Biochemist: The target is a response regulator receiver protein from Rhizorhabdus wittichii, with this sequence: MTADLTPSARILIVEDNVAVARSLEILLTYLGHRCAATASAEEAERLDHQLFDLALVDILLPGASGLALADRIAARRPGIGIILMTGSPAHLHHPVAGFRRVLLKPFRPRELEEAIAHALRQRRRVEERRLAPLR

The starting nanobody, numbered sequentially along its chain, is: QVQLVESGGGLVQAGGSLRLSCAASGRTSDIFLVGWFRQAPGKEREFVAVVLWIGGITDYAHSVKGRFTISRDNAKNTVYLQMNSLKPEDTAVYYCAVFENVSFDPSEAYWGQGTQVTVSS

A model of the two together, with the target as the first chain:
Amino acid sequence: MTADLTPSARILIVEDNVAVARSLEILLTYLGHRCAATASAEEAERLDHQLFDLALVDILLPGASGLALADRIAARRPGIGIILMTGSPAHLHHPVAGFRRVLLKPFRPRELEEAIAHALRQRRRVEERRLAPLR
Amino acid sequence: QVQLVESGGGLVQAGGSLRLSCAASGRTSDIFLVGWFRQAPGKEREFVAVVLWIGGITDYAHSVKGRFTISRDNAKNTVYLQMNSLKPEDTAVYYCAVFENVSFDPSEAYWGQGTQVTVSS
Repeated sequence: MTADLTPSARILIVEDNVAVARSLEILLTYLGHRCAATASAEEAERLDHQLFDLALVDILLPGASGLALADRIAARRPGIGIILMTGSPAHLHHPVAGFRRVLLKPFRPRELEEAIAHALRQRRRVEERRLAPLR
Repeated sequence: QVQLVESGGGLVQAGGSLRLSCAASGRTSDIFLVGWFRQAPGKEREFVAVVLWIGGITDYAHSVKGRFTISRDNAKNTVYLQMNSLKPEDTAVYYCAVFENVSFDPSEAYWGQGTQVTVSS
């Protein structure tokens, strides 16, 4: 794992489990990223989403759907990369998750690193298409 | 798989210092985080300090920040907890834990047997 191979990103973490959030912050900081951790959908929605390149969102949040939250974040910040997390294998093929990467907890550090690299590549492709239009 | 041996506990007067050691052996290639936790009689086990195995990034419980330092000796596969300015409320059994996954979940950890720390006035 090296920061030279993956561009630094600003990452919003939405995870109600304090221990998981701590481990995520440690890993992401080591990989050269900057993070803000929030414990609920309400807390995450109060932040300025323009400050972030990626959001890492638990599908199951207290009193809320992480899938619905991810949709609202993406609507407010078009082009944000979204990675979903879940403790439930049933979510790995959930139709509403669609094109988004879903990580099954517990996952290895490399799985997250690879998901971030993929999400950042997809953000660049979207941005390139927006900057190269004719019409 | 990974095996953990803790040492360094004991009786110390308030204001004193102790250094705990956690030696890892067996399969150590997948270690992600190593942490110290403690459990006082009648209380739940609580987080104390954690270090990233490869990168050395650390985090601490608020109650010990500035007094305790976690560190790693790569050559010995050993993690240390330097405990300074000890208080009677630091009295507990201290446990070393190894995490291989991004969860920090006690049920996913490998645990040591624990070492008693007693701080007297």

Structural biologist: The structures and outcomes we discuss are all computed predictions, not measurements.

Biochemist: Is the nanobody's Glu108Phe variant expected to keep, gain or lose binding?

Structural biologist: It is likely to keep it. Glu108, in CDR3, rests against the target's Pro106, and phenylalanine does the same. An aromatic ring can suit a proline surface, but here it brings no evident advantage, so the starting design stays.

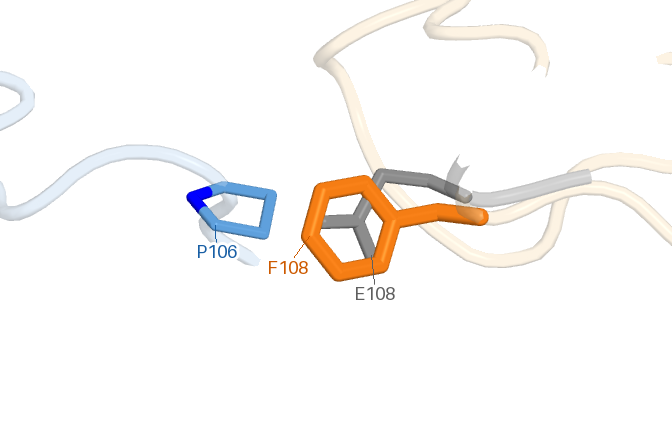
Glu108Phe beside target Pro106, with the old side chain gray, the new one orange and target residues blue. The close-ups each come from a single predicted structure, whose polar contacts are dashed; a bond that most other predictions lack is treated as absent in the text.

Biochemist: What is the net effect of Phe32Trp?

Structural biologist: A large predicted loss in binding. Phe32, in CDR1, lies against the target's Leu27 and Pro109, a nonpolar patch well suited to a phenyl ring. With tryptophan, there is no reliable model of the complex. The larger indole may not fit that space, and the substitution is dropped.

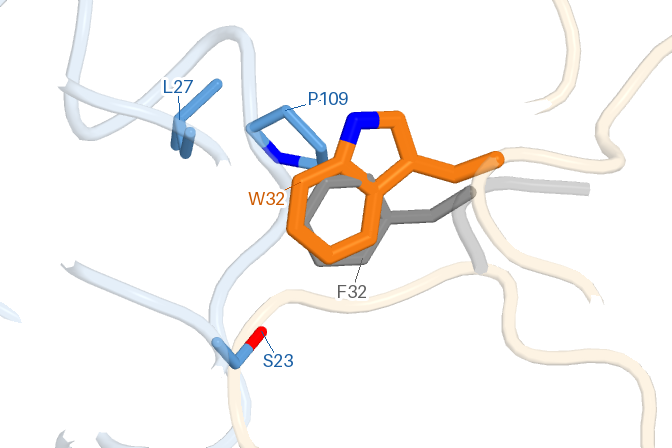
Phe32Trp with target Ser23, Leu27 and Pro109.

Biochemist: Does Leu33Asp/Gly55Leu improve or worsen binding?

Structural biologist: It is predicted to worsen it sharply. Leu33, in CDR1, covers Ser23 and Ile26 on a target helix, while Gly55, in CDR2, only grazes the target's Tyr30. The variant has no dependable binding pose. Aspartate could bury a charge against Ile26, or leucine could strain a turn that needs glycine; this pair cannot separate the two.

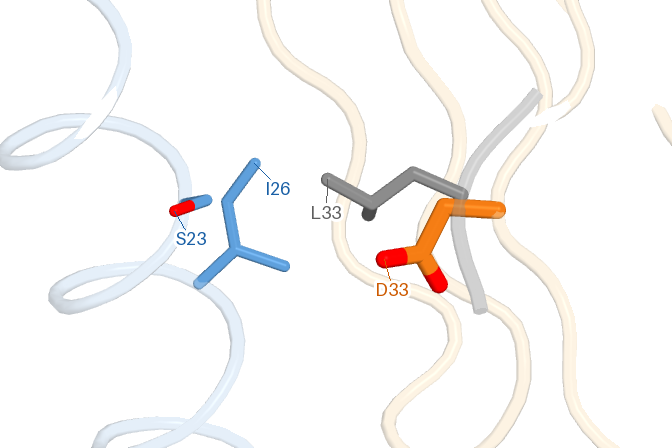
Leu33Asp, laid onto the earlier design's pose, with target Ser23 and Ile26.

Biochemist: Is Thr58Ala an upgrade over the best design so far?

Structural biologist: No, it is a sideways move in predicted binding. Neither threonine nor alanine at this CDR2 position makes a consistent contact with the target, which probably explains why trimming it matters so little. Thr58 stays.

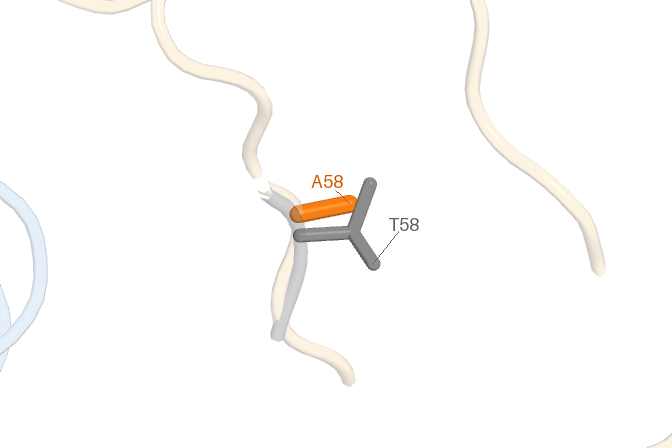
Thr58Ala, with no target residue close enough to be drawn.

Biochemist: With Leu52Phe/Ile57Trp, is binding increased, decreased or unchanged?

Structural biologist: Greatly decreased, in the prediction. These CDR2 residues share a patch of the target helix: both touch Ile26 and Tyr30, and Ile57 also reaches Thr29. With two aromatics there, the nanobody cannot be placed with confidence. The added bulk may crowd a surface that the aliphatic side chains already cover, though either substitution could be responsible.

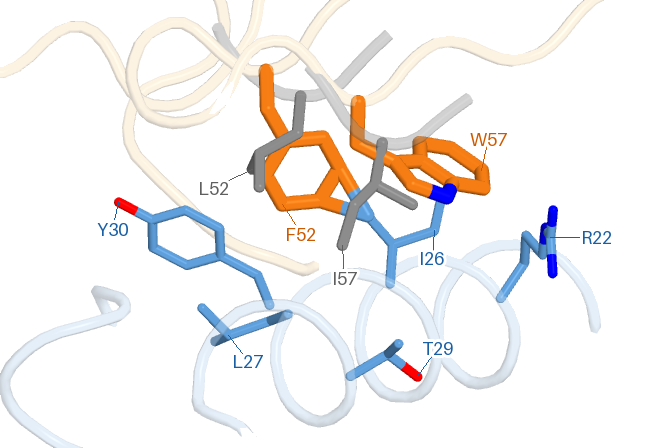
Leu52Phe/Ile57Trp with target Arg22, Ile26, Leu27, Thr29 and Tyr30.

Biochemist: Should Ile57Glu/Val102Thr keep, gain or lose binding?

Structural biologist: It is expected to keep it. Glu57 holds on to the target's Tyr30 but gives up Ile26 and Thr29. In CDR3, Val102 sits among the target's Ser23, Leu24, Phe107 and Pro109, and forms a backbone-to-backbone hydrogen bond with Phe107. Threonine, similar in shape, preserves that bond and the packing against Leu24 and Phe107. It loses the packing against Ser23 and Pro109, but adds hydrogen bonds involving Ser23 and the Phe107 backbone.

Next door, the nanobody's Asn101 loses its contact with Phe107 and its hydrogen bond to the target's Arg108. The gains may offset the losses, and neither substitution is carried forward.

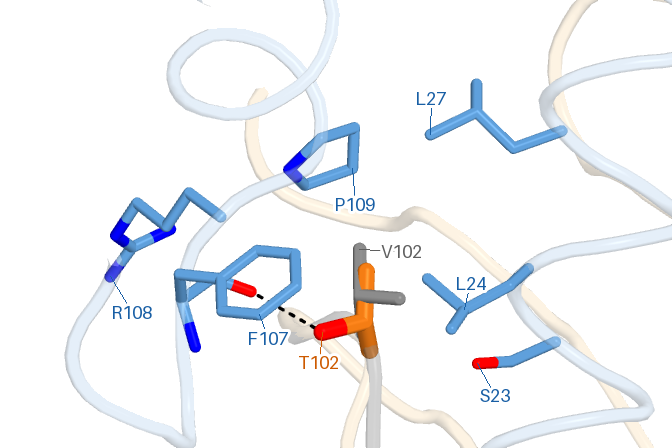
Val102Thr with target Ser23, Leu24, Leu27, Phe107, Arg108 and Pro109.

Biochemist: What does Asn101Leu/Ser103Phe do to binding overall?

Structural biologist: It gives a large predicted loss. Both residues flank Val102 in CDR3 and touch the target's Pro106; Asn101 also meets Phe107 and hydrogen-bonds to Arg108. No trustworthy pose emerges for the variant. Leucine removes a polar amide and phenylalanine adds considerable bulk, and either might disturb the close approach of the two backbones.

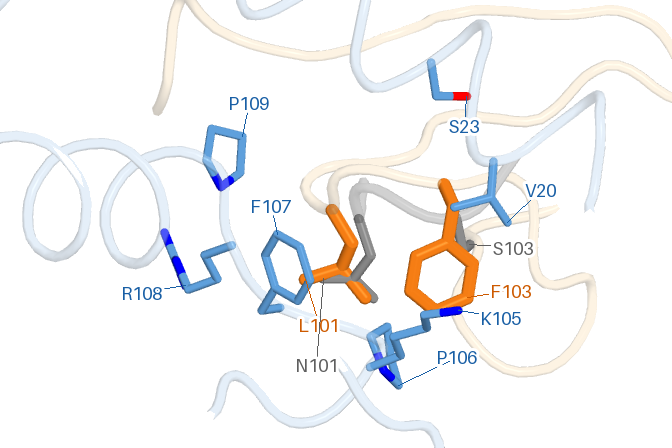
Asn101Leu/Ser103Phe with target Val20, Ser23, Lys105, Pro106, Phe107, Arg108 and Pro109.

Biochemist: Can you tell me whether Val102Glu improves or worsens binding?

Structural biologist: It worsens predicted binding severely, leaving no convincing pose. Valine's site beside the target's Leu24, Phe107 and Pro109 is largely nonpolar. It accommodates threonine, at least alongside Ile57Glu, but glutamate is longer and charged, and shedding water from its carboxylate is probably too costly.

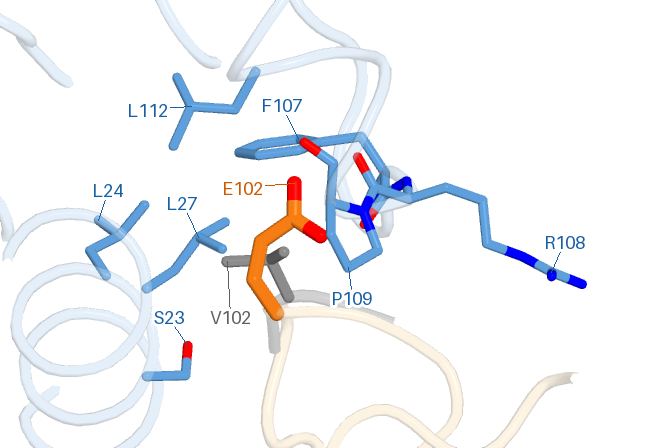
Val102Glu, laid onto the earlier design's pose, with target Ser23, Leu24, Leu27, Phe107, Arg108, Pro109 and Leu112.

Biochemist: Would Ile57Arg be an upgrade?

Structural biologist: No, it is a major predicted downgrade. Isoleucine fits against the target's Ile26, Thr29 and Tyr30, whereas arginine leaves the complex without a reliable pose. Lost hydrophobic contact seems an incomplete explanation, since glutamate is tolerated here in the company of Val102Thr. Arginine's length or positive charge may be the difficulty.

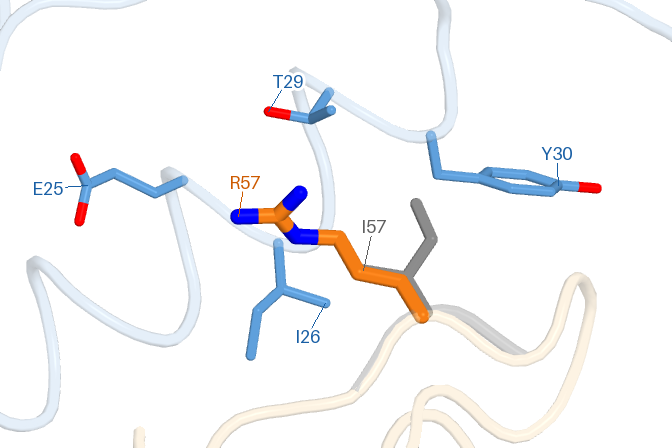
Ile57Arg with target Glu25, Ile26, Thr29 and Tyr30.

Biochemist: How would you classify binding with Ser103Gly/Glu108Tyr: increased, decreased or unchanged?

Structural biologist: Increased, according to the prediction, making this the best design so far. Ser103 leans on the target's Pro106, whereas Gly103 instead makes a backbone hydrogen bond to the target's Ser23. Tyr108 lies against that same proline, as glutamate does, and Val102 loses its contact with the target's Pro109. Glycine may let CDR3 settle differently, or tyrosine may suit the proline better, but the credit belongs to the pair. Both are carried forward.

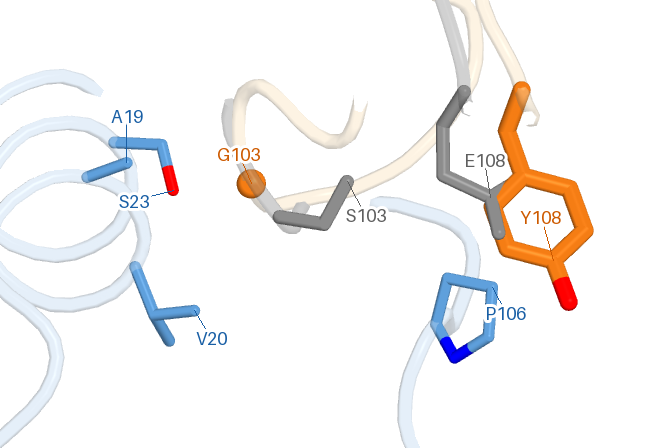
Ser103Gly/Glu108Tyr with target Ala19, Val20, Ser23 and Pro106.

Biochemist: On that background, is Phe99Ala likely to keep, gain or lose binding?

Structural biologist: It is likely to gain binding, and it joins the best design so far. Position 99, near the start of CDR3, has no stable target contact with either side chain. Elsewhere, the target's Arg108 loses its salt bridge with the nanobody's Glu100 and its hydrogen bond with Asn101, and the bond from Gly103 to the target's Ser23 also goes. These contacts do not explain the gain. Removing the ring may give the loop room to adjust.

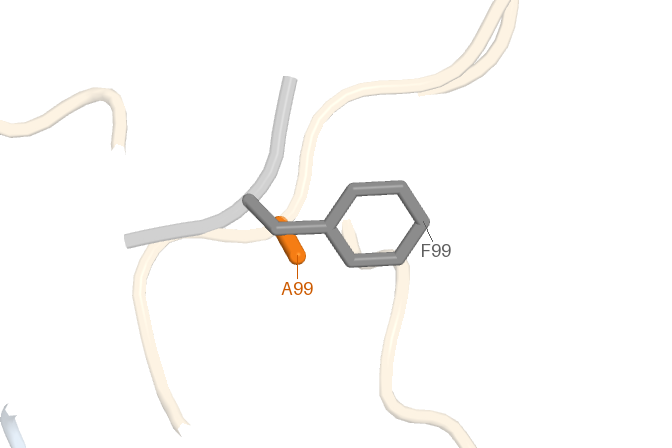
Phe99Ala, with no target residue close enough to be drawn.

Biochemist: What is the net effect when the best design so far takes Asn101Gly?

Structural biologist: A large loss in predicted binding, with no dependable pose. Asn101 already lacks its hydrogen bond to the target's Arg108, but still nestles against Pro106 and Phe107. Glycine removes that side chain and could loosen the backbone next to Val102. This suggests that asparagine matters for fit or loop shape, and it stays.

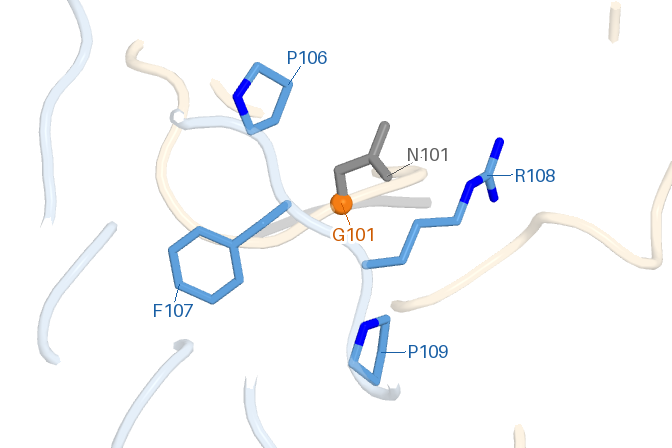
Asn101Gly with target Pro106, Phe107, Arg108 and Pro109.

Biochemist: Does Leu33Ile improve or worsen binding to the target?

Structural biologist: It worsens it greatly, in the prediction. Leucine rests on the target's Ser23 and Ile26, and its isomer yields no credible pose. The two have the same size and similar hydrophobicity, so shape is the likely issue: isoleucine branches closer to the backbone and may sit poorly against the helix.

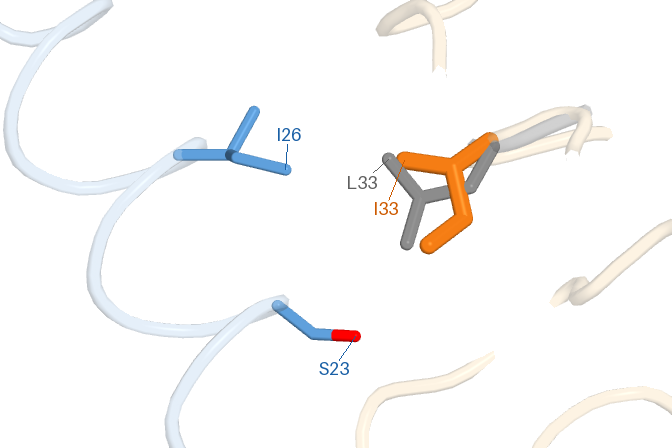
Leu33Ile with target Ser23 and Ile26.

Biochemist: Is Pro106Gly, in the nanobody's own CDR3, an upgrade?

Structural biologist: Yes, it is a predicted upgrade and becomes the best design so far. Neither residue holds a lasting contact with the target, but the neighbors gain some: the nanobody's Phe104 now meets the target's Val20, and its Ser107 meets the target's Pro106. Replacing rigid proline with flexible glycine plausibly lets the loop lie closer to that surface.

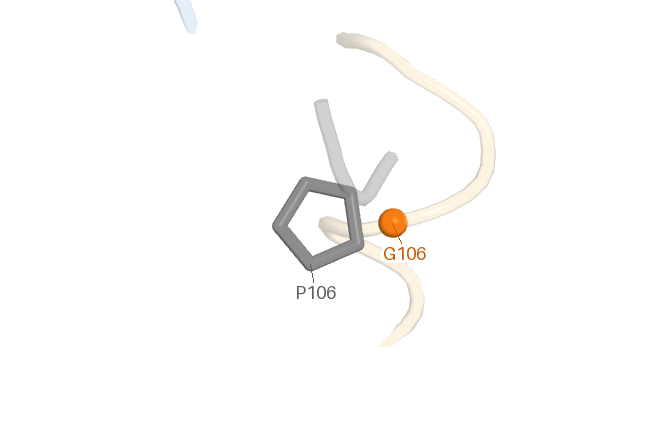
Nanobody Pro106Gly, with no target residue close enough to be drawn.

Biochemist: Does Leu33Phe leave binding increased, decreased or unchanged?

Structural biologist: Predicted binding is greatly decreased. Leucine's fit against the target's Ser23 and Ile26 gives way to an uncertain pose. Phenylalanine is hydrophobic too, but larger and flat. Taken with the isoleucine result, this points to a site that selects for leucine's particular shape.

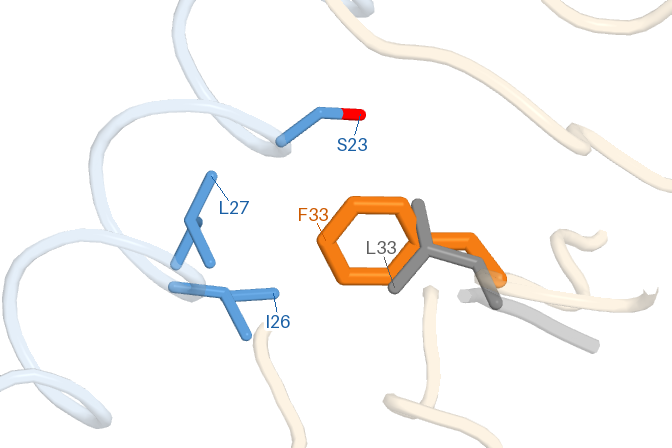
Leu33Phe with target Ser23, Ile26 and Leu27.

Biochemist: Is Gly103Ser expected to keep, gain or lose binding?

Structural biologist: It is likely to keep it. Gly103 only brushes the target's Ala19, Val20, Ser23 and Pro106, and serine is similarly marginal beside Val20, Lys105 and Pro106. The nanobody's Asp105 gains a backbone hydrogen bond to the target's Asn17. Meanwhile, its Ile57, Phe104 and Ser107 lose contact with the target's Thr29, Val20 and Pro106, respectively. Glycine stays, although it does not appear essential in this version of the loop.

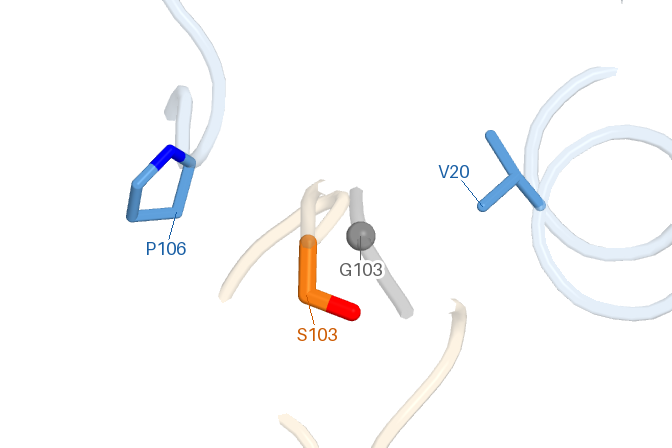
Gly103Ser with target Val20 and Pro106.

Biochemist: Which design is best overall?

Structural biologist: The one carrying Phe99Ala/Ser103Gly/Pro106Gly/Glu108Tyr, all in CDR3. It is predicted to bind far better than the starting nanobody, and its interface is modelled with confidence.

Its sequence is: QVQLVESGGGLVQAGGSLRLSCAASGRTSDIFLVGWFRQAPGKEREFVAVVLWIGGITDYAHSVKGRFTISRDNAKNTVYLQMNSLKPEDTAVYYCAVAENVGFDGSYAYWGQGTQVTVSS

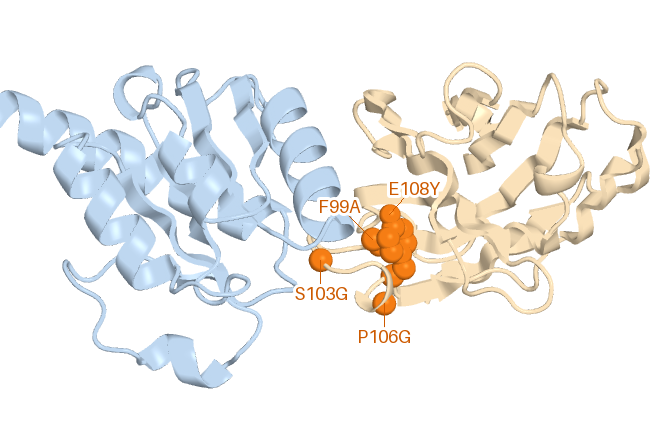
The whole final complex, with the target pale blue, the nanobody pale orange and side chains that differ from the start as orange spheres.

Biochemist: So what does this target want from a binder?

Structural biologist: The predictions favor closely fitted nonpolar side chains along its helix: the nanobody's Phe32 against Ser23, Leu27 and Pro109, Leu33 against Ser23 and Ile26, and Leu52 and Ile57 against Ile26 and Tyr30. Acidic residues complement the target's arginines, with Asp30 pairing with Arg108 and Asp59 with Arg22, which Phe47 and Val50 also contact. Those salt bridges persist in the final model, though no substitution tests them.

In CDR3, the models favor asparagine at 101 against the target's Pro106 and Phe107, and a compact, uncharged residue at 102, beside Leu24 and paired with the Phe107 backbone. Phe104 extends the interface to the target's Asn17, Val20 and Lys105. Small residues are preferred at nanobody positions 99 and 106, apparently through their effect on the loop, and either glycine or serine serves at 103.

The predictions argue against tryptophan at 32, isoleucine or phenylalanine at 33, arginine at 57, glycine at 101 and glutamate at 102. They also disfavor paired bulky replacements at 52 and 57, or at 101 and 103.